# A nanobody at the strands and helices of a FeoA protein

A tyrosine on a strand, next to an aspartate in a loop, marked the site on this target, a FeoA family protein from an unclassified Clostridium. The binder was a nanobody (VHH). All structures here were computed, and every verdict on binding came from scoring those modelled interfaces, not from measurement.

Target sequence: MIPITFMEEGKRVKIKDIKIDDKFSKRINEMGISKGSLVEIIKNDGDYMILGVSGSRFAISKMMAQKILSE

Starting nanobody: QVQLQESGGGLVQAGGSLRLSCAVSGSFLKIIEAGWYRQAPGKQREFVASIIGDVFTSYRDSVKGRFTISRDNAKNTVYLQMNSLKPEDTAVYYCNAEVRIRSRGPGSYDYWGQGTQVTVSS

The predicted pose of the binder on its target:
């Protein structure tokens, strides 16, 4: 399993696991991201990523994105 | 040393407004992401709003259209404008920031404020 921070822009990845912590759990639920979700990597440079989830786009810091794991 | 200090809380009637401020102090810092969380007595802390960079905002569904997060980079200050307040918005509001400190390398660190009480009477 690999953090999504390593995924190239344009890739669509299936979430395998999400590392639990209190702050992150509360944020990720508001984005609609969970184990099994299909996520598109829209932008992956600098301090942020932009993810596509079910037709919506969300920004996430690299620190938080490192907690989201895919194949 | 990075510190976060919230202000602007208080008692307000339902339908009223408050503006929370979070001053982020420290040298050589850049705020990567900032946010507001809240906790009512006997409940778990919940996400309210976040801002990444200058423009990427996210909100809890129950506050969308009523609350606005913003930041002033010159003052390293994060704001939460709360309009149309309801009794269920009553909580301690916590500022949170992910900060990069130039003198400590490329990584970032997560900091929390001490909280400010918001009480909305019916």
């Amino acid at each position: 399993m690999i953090p999504i921070t390593f995924m190239e822009e344009g890739k669509r990845v299936k979430i395998k696991d999400i590392k639990i912590d209190d702050k992150f759990s509360k944020r990720i639920n508001e984005m609609g991201i969970s184990k099994g979700s299909l996520v598109e990597i829209i932008k992956n440079d600098g301090d942020y990523m932009i993810l596509g989830v079910s037709g919506s786009r969300f920004a996430i810091s690299k620190m938080m994105a490192q907690k989201i794991l895919s194949e | 040393q990075v510190q976060l200090q919230e202000s602007g809380g208080g008692l307000v009637q339902a339908g009223g407004s408050l503006r929370l401020s979070c001053a982020v102090s420290g040298s050589f810092l850049k705020i990567i992401e900032a946010g507001w969380y809240r906790q009512a007595p006997g409940k778990q802390r919940e996400f309210v709003a976040s801002i990444i960079g200058d423009v990427f905002t996210s909100y809890r569904d129950s506050v969308k259209g009523r609350f606005t997060i913003s930041r002033d980079n010159a003052k390293n200050t994060v704001y939460l404008q709360m309009n149309s307040l309801k009794p269920e918005d009553t909580a301690v509001y916590y500022c949170n920031a992910e900060v990069r400190i130039r003198s400590r390398g490329p990584g970032s660190y997560d900091y929390w404020g001490q909280g400010t009480q918001v009480t909305v009477s019916s």

Numbering runs sequentially along each chain and follows no antibody scheme. Residues belong to the nanobody unless marked as the target's.

In the starting model, Ile52 and Phe56 of CDR2 covered the target's strand residues Tyr48, Ile50, Ala59 and Ile60. Lys30, Ile32 and Arg100 gathered around target Asp47, while Glu33 paired with target Arg27 and Asp110 with target Lys23. Each design was made from, and compared with, the best so far, called the incumbent.

## The target's acidic loop and adjoining strands

The first design changed Arg100 to Tyr in CDR3, and predicted affinity fell. The arginine had formed a salt bridge with target Asp47, which a neutral ring cannot do. That loss was a plausible cause, although the variant could not be placed reliably on the target. The starting nanobody remained the incumbent.

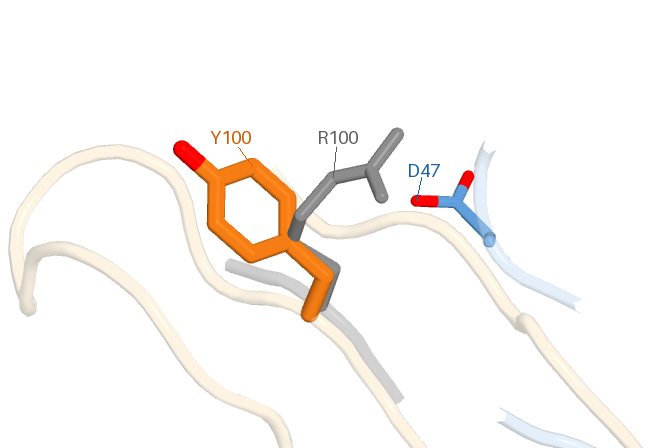
Arg100 to Tyr beside target Asp47, with the old side chain in gray, the new one in orange and the target in blue. The close-ups each come from a single predicted structure, whose polar contacts are dashed; the text counts only contacts that most of the models share.

The next design combined Gly53 to Leu and Phe56 to Tyr in CDR2 with Ser108 to Asp in CDR3. It ranked far better. Leu53 rested against target Tyr48, where glycine had made no lasting contact. Tyr56 still covered target Ile50 and Ala59, and added packing and a hydrogen bond with target Tyr48. Position 108 only grazed target Met63, as before.

Elsewhere, Tyr37 gained a hydrogen bond to target Arg27, and Glu98 a salt bridge with target Lys23. Fuller burial of the target's tyrosine probably helped, but no single change could claim the credit. All three were carried forward.

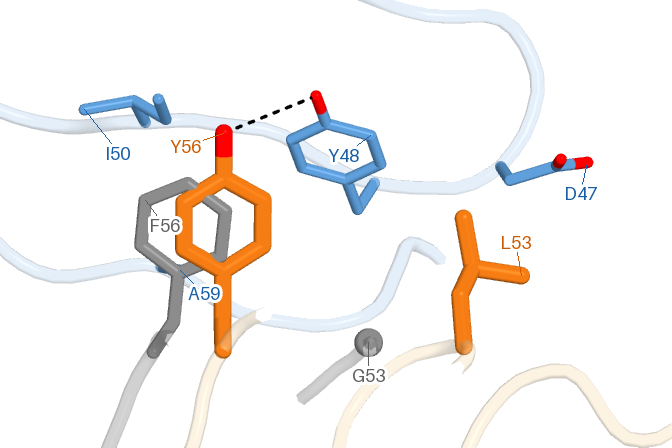
Phe56 to Tyr and Gly53 to Leu, with target Asp47, Tyr48, Ile50 and Ala59.

Returning Leu53 to Gly and Asp108 to Ser, while changing Ser58 to Thr in CDR2, made predicted affinity far lower. Position 53 let go of target Tyr48, and Thr58 merely brushed target Arg27, Met31 and Phe58. Hydrogen bonds from Glu33 to target Ser61 and from Tyr37 to target Arg27 also disappeared. Keeping Tyr56 was therefore not enough in this combination, though the threonine may have carried its own cost.

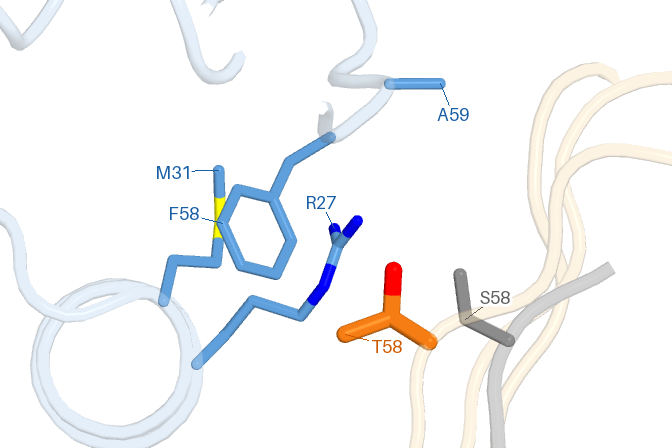
Ser58 to Thr, with target Arg27, Met31, Phe58 and Ala59.

A design with Tyr56 to Phe, Arg100 to Tyr and, also in CDR3, Asp110 to Trp ranked far worse. It gave no trustworthy pose, so only the old contacts offered clues. The changes removed the hydroxyl of the residue that hydrogen bonded to target Tyr48, along with the charges that paired with target Asp47 and Lys23. Aromatic bulk was apparently a poor exchange for these polar interactions.

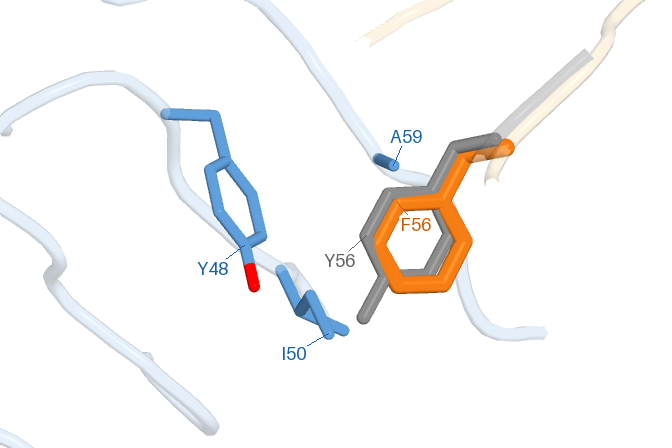
Tyr56 to Phe, laid onto the earlier design's pose, with target Tyr48, Ile50 and Ala59.

When Ile52 to Met was paired with Arg100 to Lys, predicted affinity fell sharply. Met52 kept the isoleucine's partners and also reached target Ser61, and Lys100 still bridged to target Asp47. The losses lay elsewhere: Tyr56 stopped packing against target Tyr48, and Glu98 lost its salt bridge with target Lys23. Even conservative replacements alter shape and flexibility, which may have unsettled the rest of the interface.

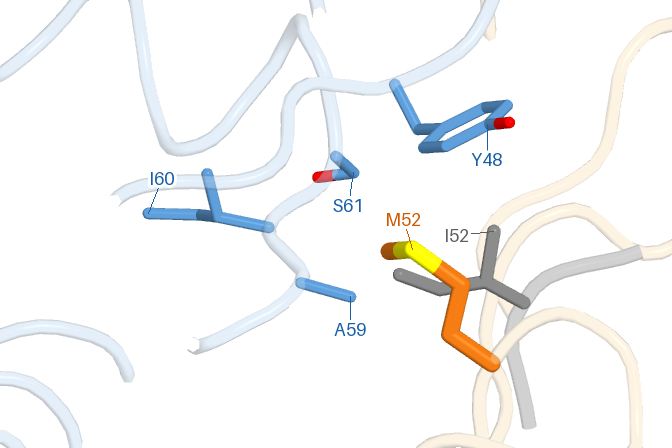
Ile52 to Met, with target Tyr48, Ala59, Ile60 and Ser61.

## CDR3 and CDR2 across the site

Leu53 to Pro, together with the CDR3 changes Glu98 to Ser and Asp110 to Met, ranked far worse. In the incumbent, both acidic residues paired with target Lys23 and lay against target Met63, and Glu98 also hydrogen bonded to target Ser61. The variant's placement was uncertain. Stripping the lysine of its acidic partners could explain the result, as could putting a backbone-constraining proline where leucine had met target Tyr48.

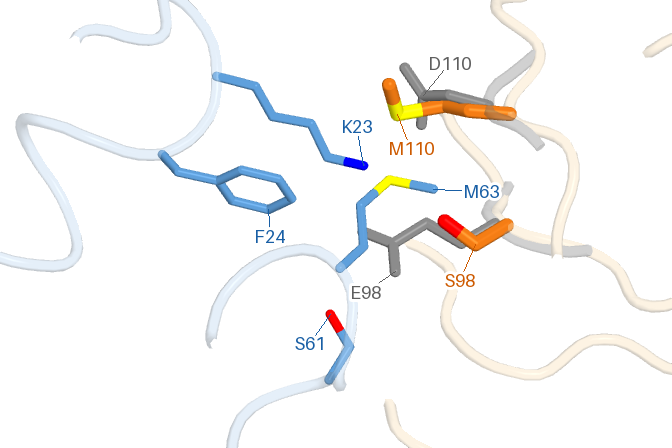
Asp110 to Met and Glu98 to Ser, laid onto the earlier design's pose, with target Lys23, Phe24, Ser61 and Met63.

Predicted affinity was lower after the single change of Arg102 to Leu in CDR3. Neither side chain touched the target consistently, although framework residue Tyr37 lost its hydrogen bond to target Arg27. Direct contacts did not explain the outcome, and any effect through loop shape or overall charge remained conjecture.

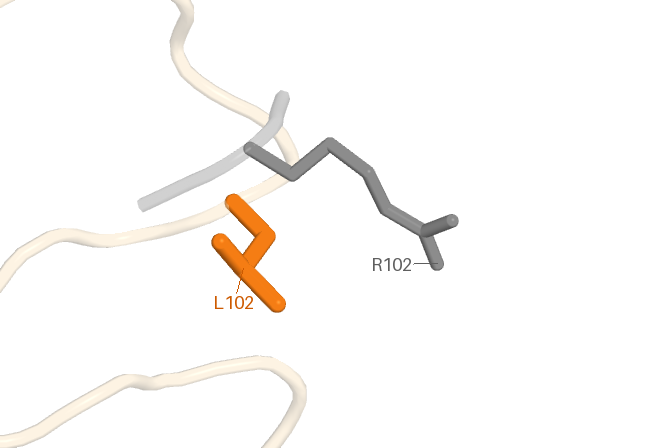
Arg102 to Leu, with no target residue near enough to draw.

Changing Tyr56 to Gly and Arg100 to His sent predicted affinity down steeply. Glycine had no side chain to cover target Tyr48, Ile50 and Ala59, and the shorter, mostly neutral histidine did not engage target Asp47. Val55 came into contact with target Tyr48, but this seemed small compensation for a lost ring and salt bridge.

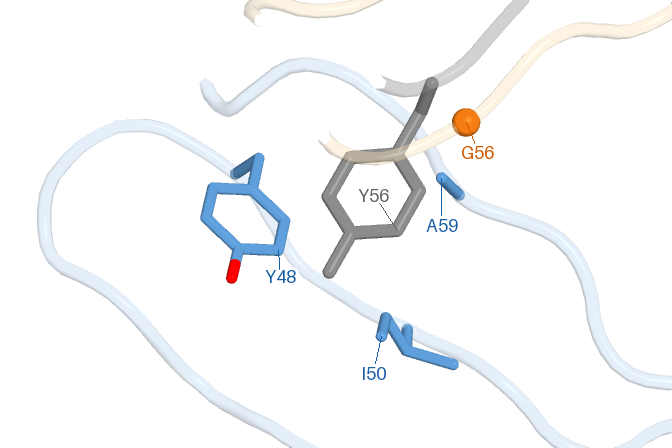
Tyr56 to Gly, with target Tyr48, Ile50 and Ala59.

Glu98 to Tyr with Arg100 to Asn ranked far worse. Each change neutralized a residue that had faced an opposite charge, target Lys23 for the glutamate and target Asp47 for the arginine. Lost charge pairing was the likely reason, but no dependable model of the complex emerged to show it.

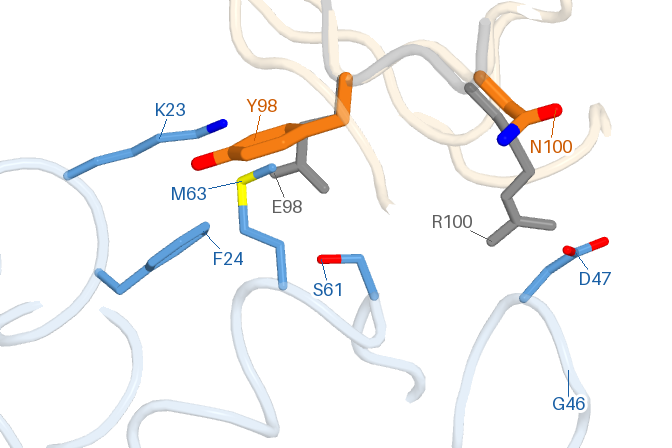
Glu98 to Tyr and Arg100 to Asn, laid onto the earlier design's pose, with target residues including Lys23, Asp47, Ser61 and Met63.

## The margins of CDR1 and CDR2

With Val55 to Arg in CDR2, predicted affinity rose. Neither residue held a steady contact with the target, so the contacts left the gain unexplained. Arginine generally suits a solvent-facing position better than valine and can attract acidic groups at a distance, but these were only possibilities. This design became the incumbent.

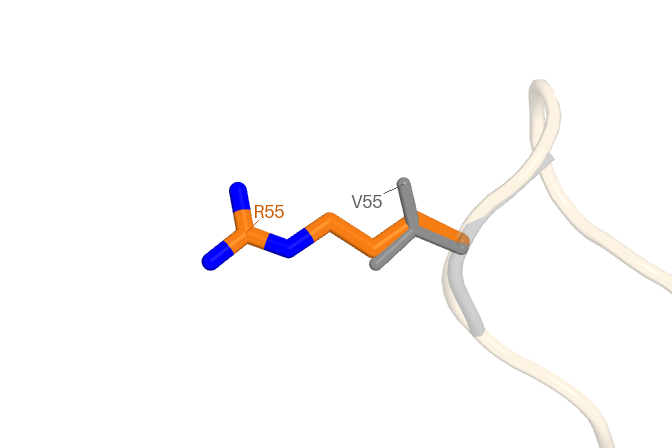
Val55 to Arg, with no target residue near enough to draw.

The design carrying Phe28 to Gly and Ala34 to Val, both in CDR1, ranked better. Neither position engaged the target before or after, and the contact gained was between Asn96 and target Lys23, which now packed together. The changes may have adjusted how the loops sat, though their separate effects were unknown. Both were kept in the new incumbent.

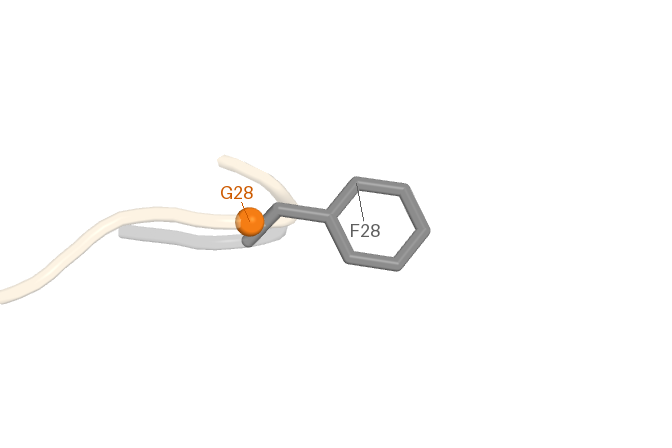
Phe28 to Gly, with no target residue close enough to appear.

## Around the target's Asp47, Arg27 and Lys23

Predicted affinity dropped a long way when Ile32 to Leu in CDR1 joined Ile52 to Asp and Glu98 to Arg. The complex could not be modelled with confidence. Judging from the incumbent, Asp52 would have put a charge on a largely nonpolar strand surface, and Arg98 would have faced the like charge of target Lys23. Either could have masked any effect of reshaping Ile32 beside target Asp47.

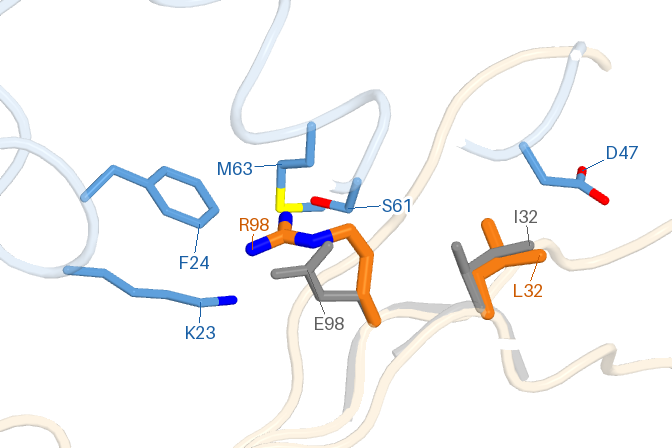
Glu98 to Arg and Ile32 to Leu, laid onto the earlier design's pose, with target Lys23, Phe24, Asp47, Ser61 and Met63.

On its own, Glu33 to His in CDR1 ranked far worse. Glutamate had formed a salt bridge with target Arg27 and a hydrogen bond with target Ser61. Histidine instead hydrogen bonded to that arginine and to the backbone of target Ala59, and the nanobody shifted. Lys30 and Ile32 came away from target Asp47, and Tyr37 from target Lys23. Other contacts formed, but the result suggested that the glutamate helped set the orientation of the whole binder.

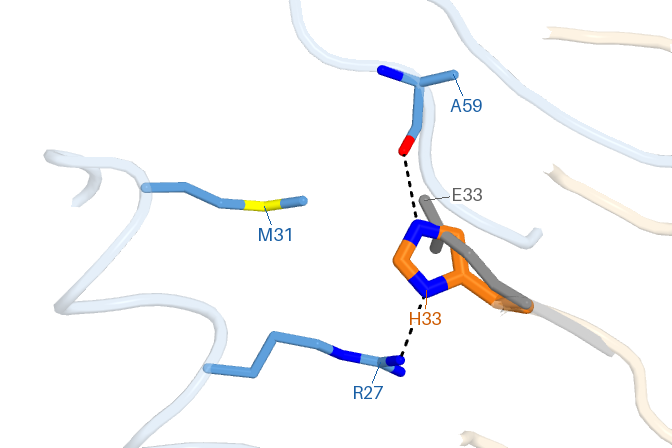
Glu33 to His, with the old binder laid onto the new pose, beside target Arg27, Met31 and Ala59.

Leu53 to Val and Arg55 to Glu, combined with Asn96 to Gly in CDR3, gave much lower predicted affinity. Leu53 had leaned on target Tyr48, Arg55 had just skimmed it, and Asn96 had hydrogen bonded to target Lys23. With the new pose in doubt, the shorter side chain, the reversed charge and the missing amide all remained possible causes.

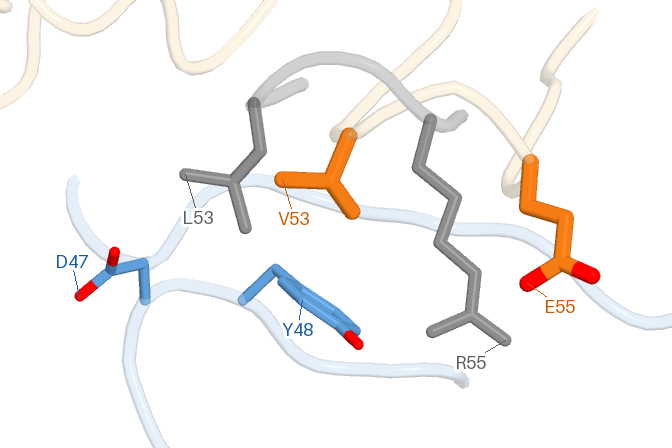
Leu53 to Val and Arg55 to Glu, with target Asp47 and Tyr48.

Ile32 to Gly and Asp108 to Glu together ranked far worse. Glycine gave up the packing against target Asp47. The longer Glu108 settled against target Met63 but brought its negative charge close to that same aspartate, and Glu33 lost its hydrogen bond to target Ser61. Both lost packing and repulsion may have contributed.

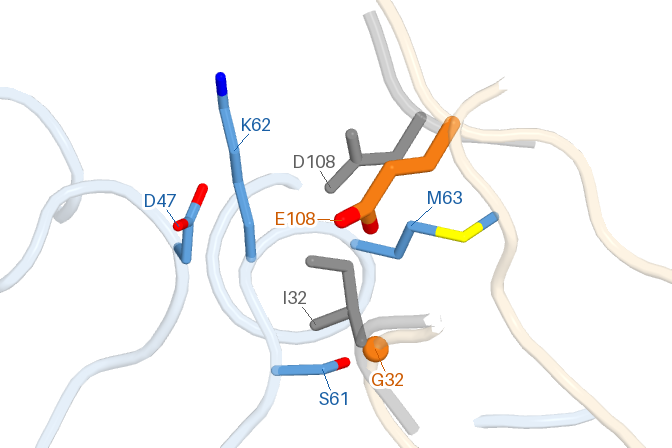
Asp108 to Glu and Ile32 to Gly, with target Asp47, Ser61, Lys62 and Met63.

Changing Asn96 to Ser left predicted affinity about the same. The smaller serine preserved the hydrogen bond to target Lys23 without packing against it. Glu98 traded its salt bridge with that lysine for a hydrogen bond to the backbone of target Met63, while Asp110 gained packing with the lysine. These exchanges seemed to balance, and the incumbent kept Asn96.

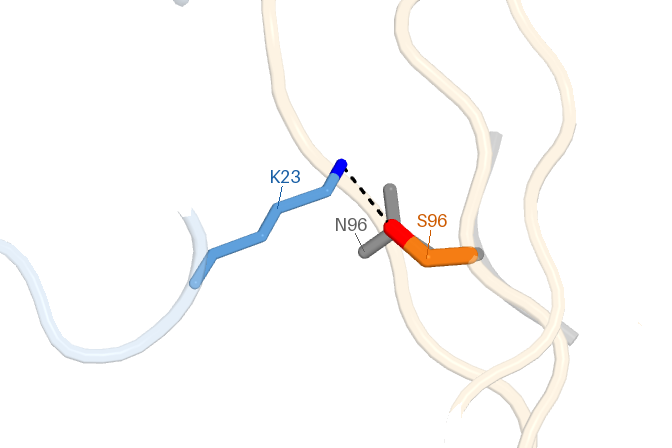
Asn96 to Ser beside target Lys23.

After Ile32 to Ser alone, predicted affinity was far lower. Isoleucine had lain against target Asp47, whereas serine found no steady partner. A small polar group might look suitable beside an aspartate, but this position appeared to need enough bulk to reach the target's loop.

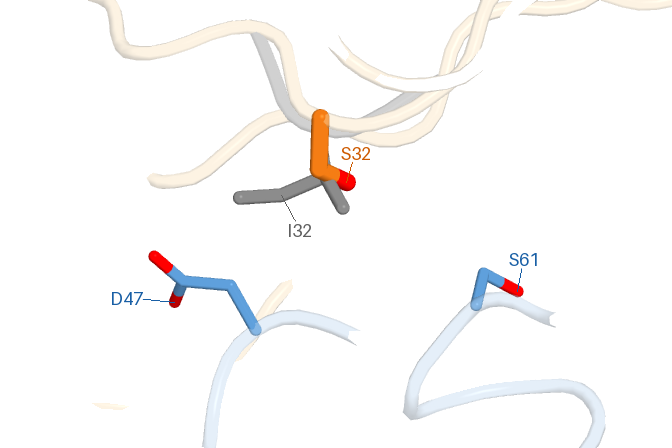
Ile32 to Ser, with target Asp47 and Ser61.

A design pairing Glu98 to Tyr with Tyr109 to Asp in CDR3 ranked far worse. It yielded no reliable pose. Tyr109 had only brushed target Met63, while Glu98 had engaged target Lys23, Ser61 and Met63. Losing the glutamate was thus the likelier cause, though the changes were not separated.

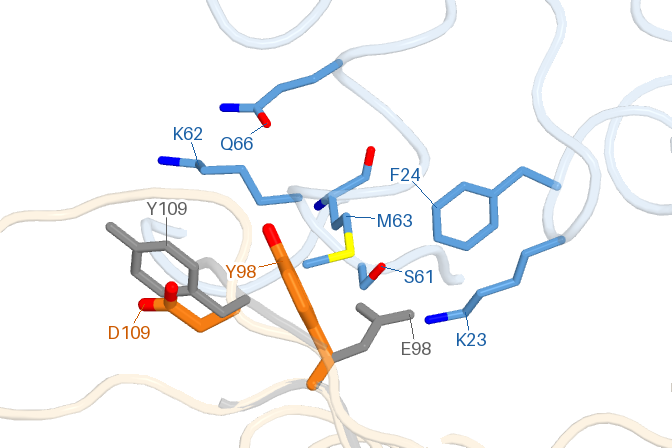
Glu98 to Tyr and Tyr109 to Asp, laid onto the earlier design's pose, with target residues including Lys23, Ser61, Lys62 and Met63.

## The whole interface

The best design carried Phe28 to Gly, Ala34 to Val, Gly53 to Leu, Val55 to Arg, Phe56 to Tyr and Ser108 to Asp. It ranked far better than the start, and its interface was predicted with confidence.

Final nanobody: QVQLQESGGGLVQAGGSLRLSCAVSGSGLKIIEVGWYRQAPGKQREFVASIILDRYTSYRDSVKGRFTISRDNAKNTVYLQMNSLKPEDTAVYYCNAEVRIRSRGPGDYDYWGQGTQVTVSS

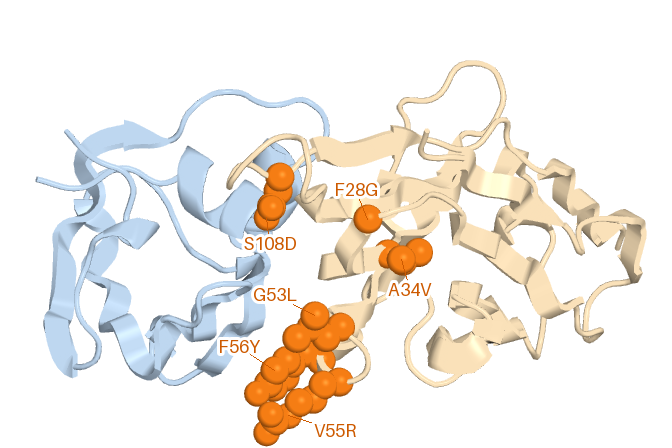
The final complex, with the target in pale blue, the binder in pale orange and the side chains that differ from the start as orange spheres.

The predictions favored a nonpolar cover over the target's strands, supplied by Ile52, Leu53 and Tyr56, with a hydrogen bond from the last to target Tyr48. At target Asp47 they favored the bulk of Ile32 and an arginine at position 100, accompanied by the untested Lys30. The target's basic residues were best met by acids, with Glu33 at target Arg27, and Glu98 and Asp110 at target Lys23. A small hydrogen-bonding residue, Asn or Ser, served at position 96.

Single changes supported Ile32, Glu33 and Arg100 directly, whereas the case for positions 52, 53, 56, 98 and 110 rested on contacts and combined changes. Outside the main contacts, the predictions preferred Arg55, Arg102 and the pair of Gly28 and Val34, for unclear reasons. They disfavored designs that cut packing residues down to glycine or serine, neutralized or reversed paired charges, or placed an acid on the strand surface or near target Asp47.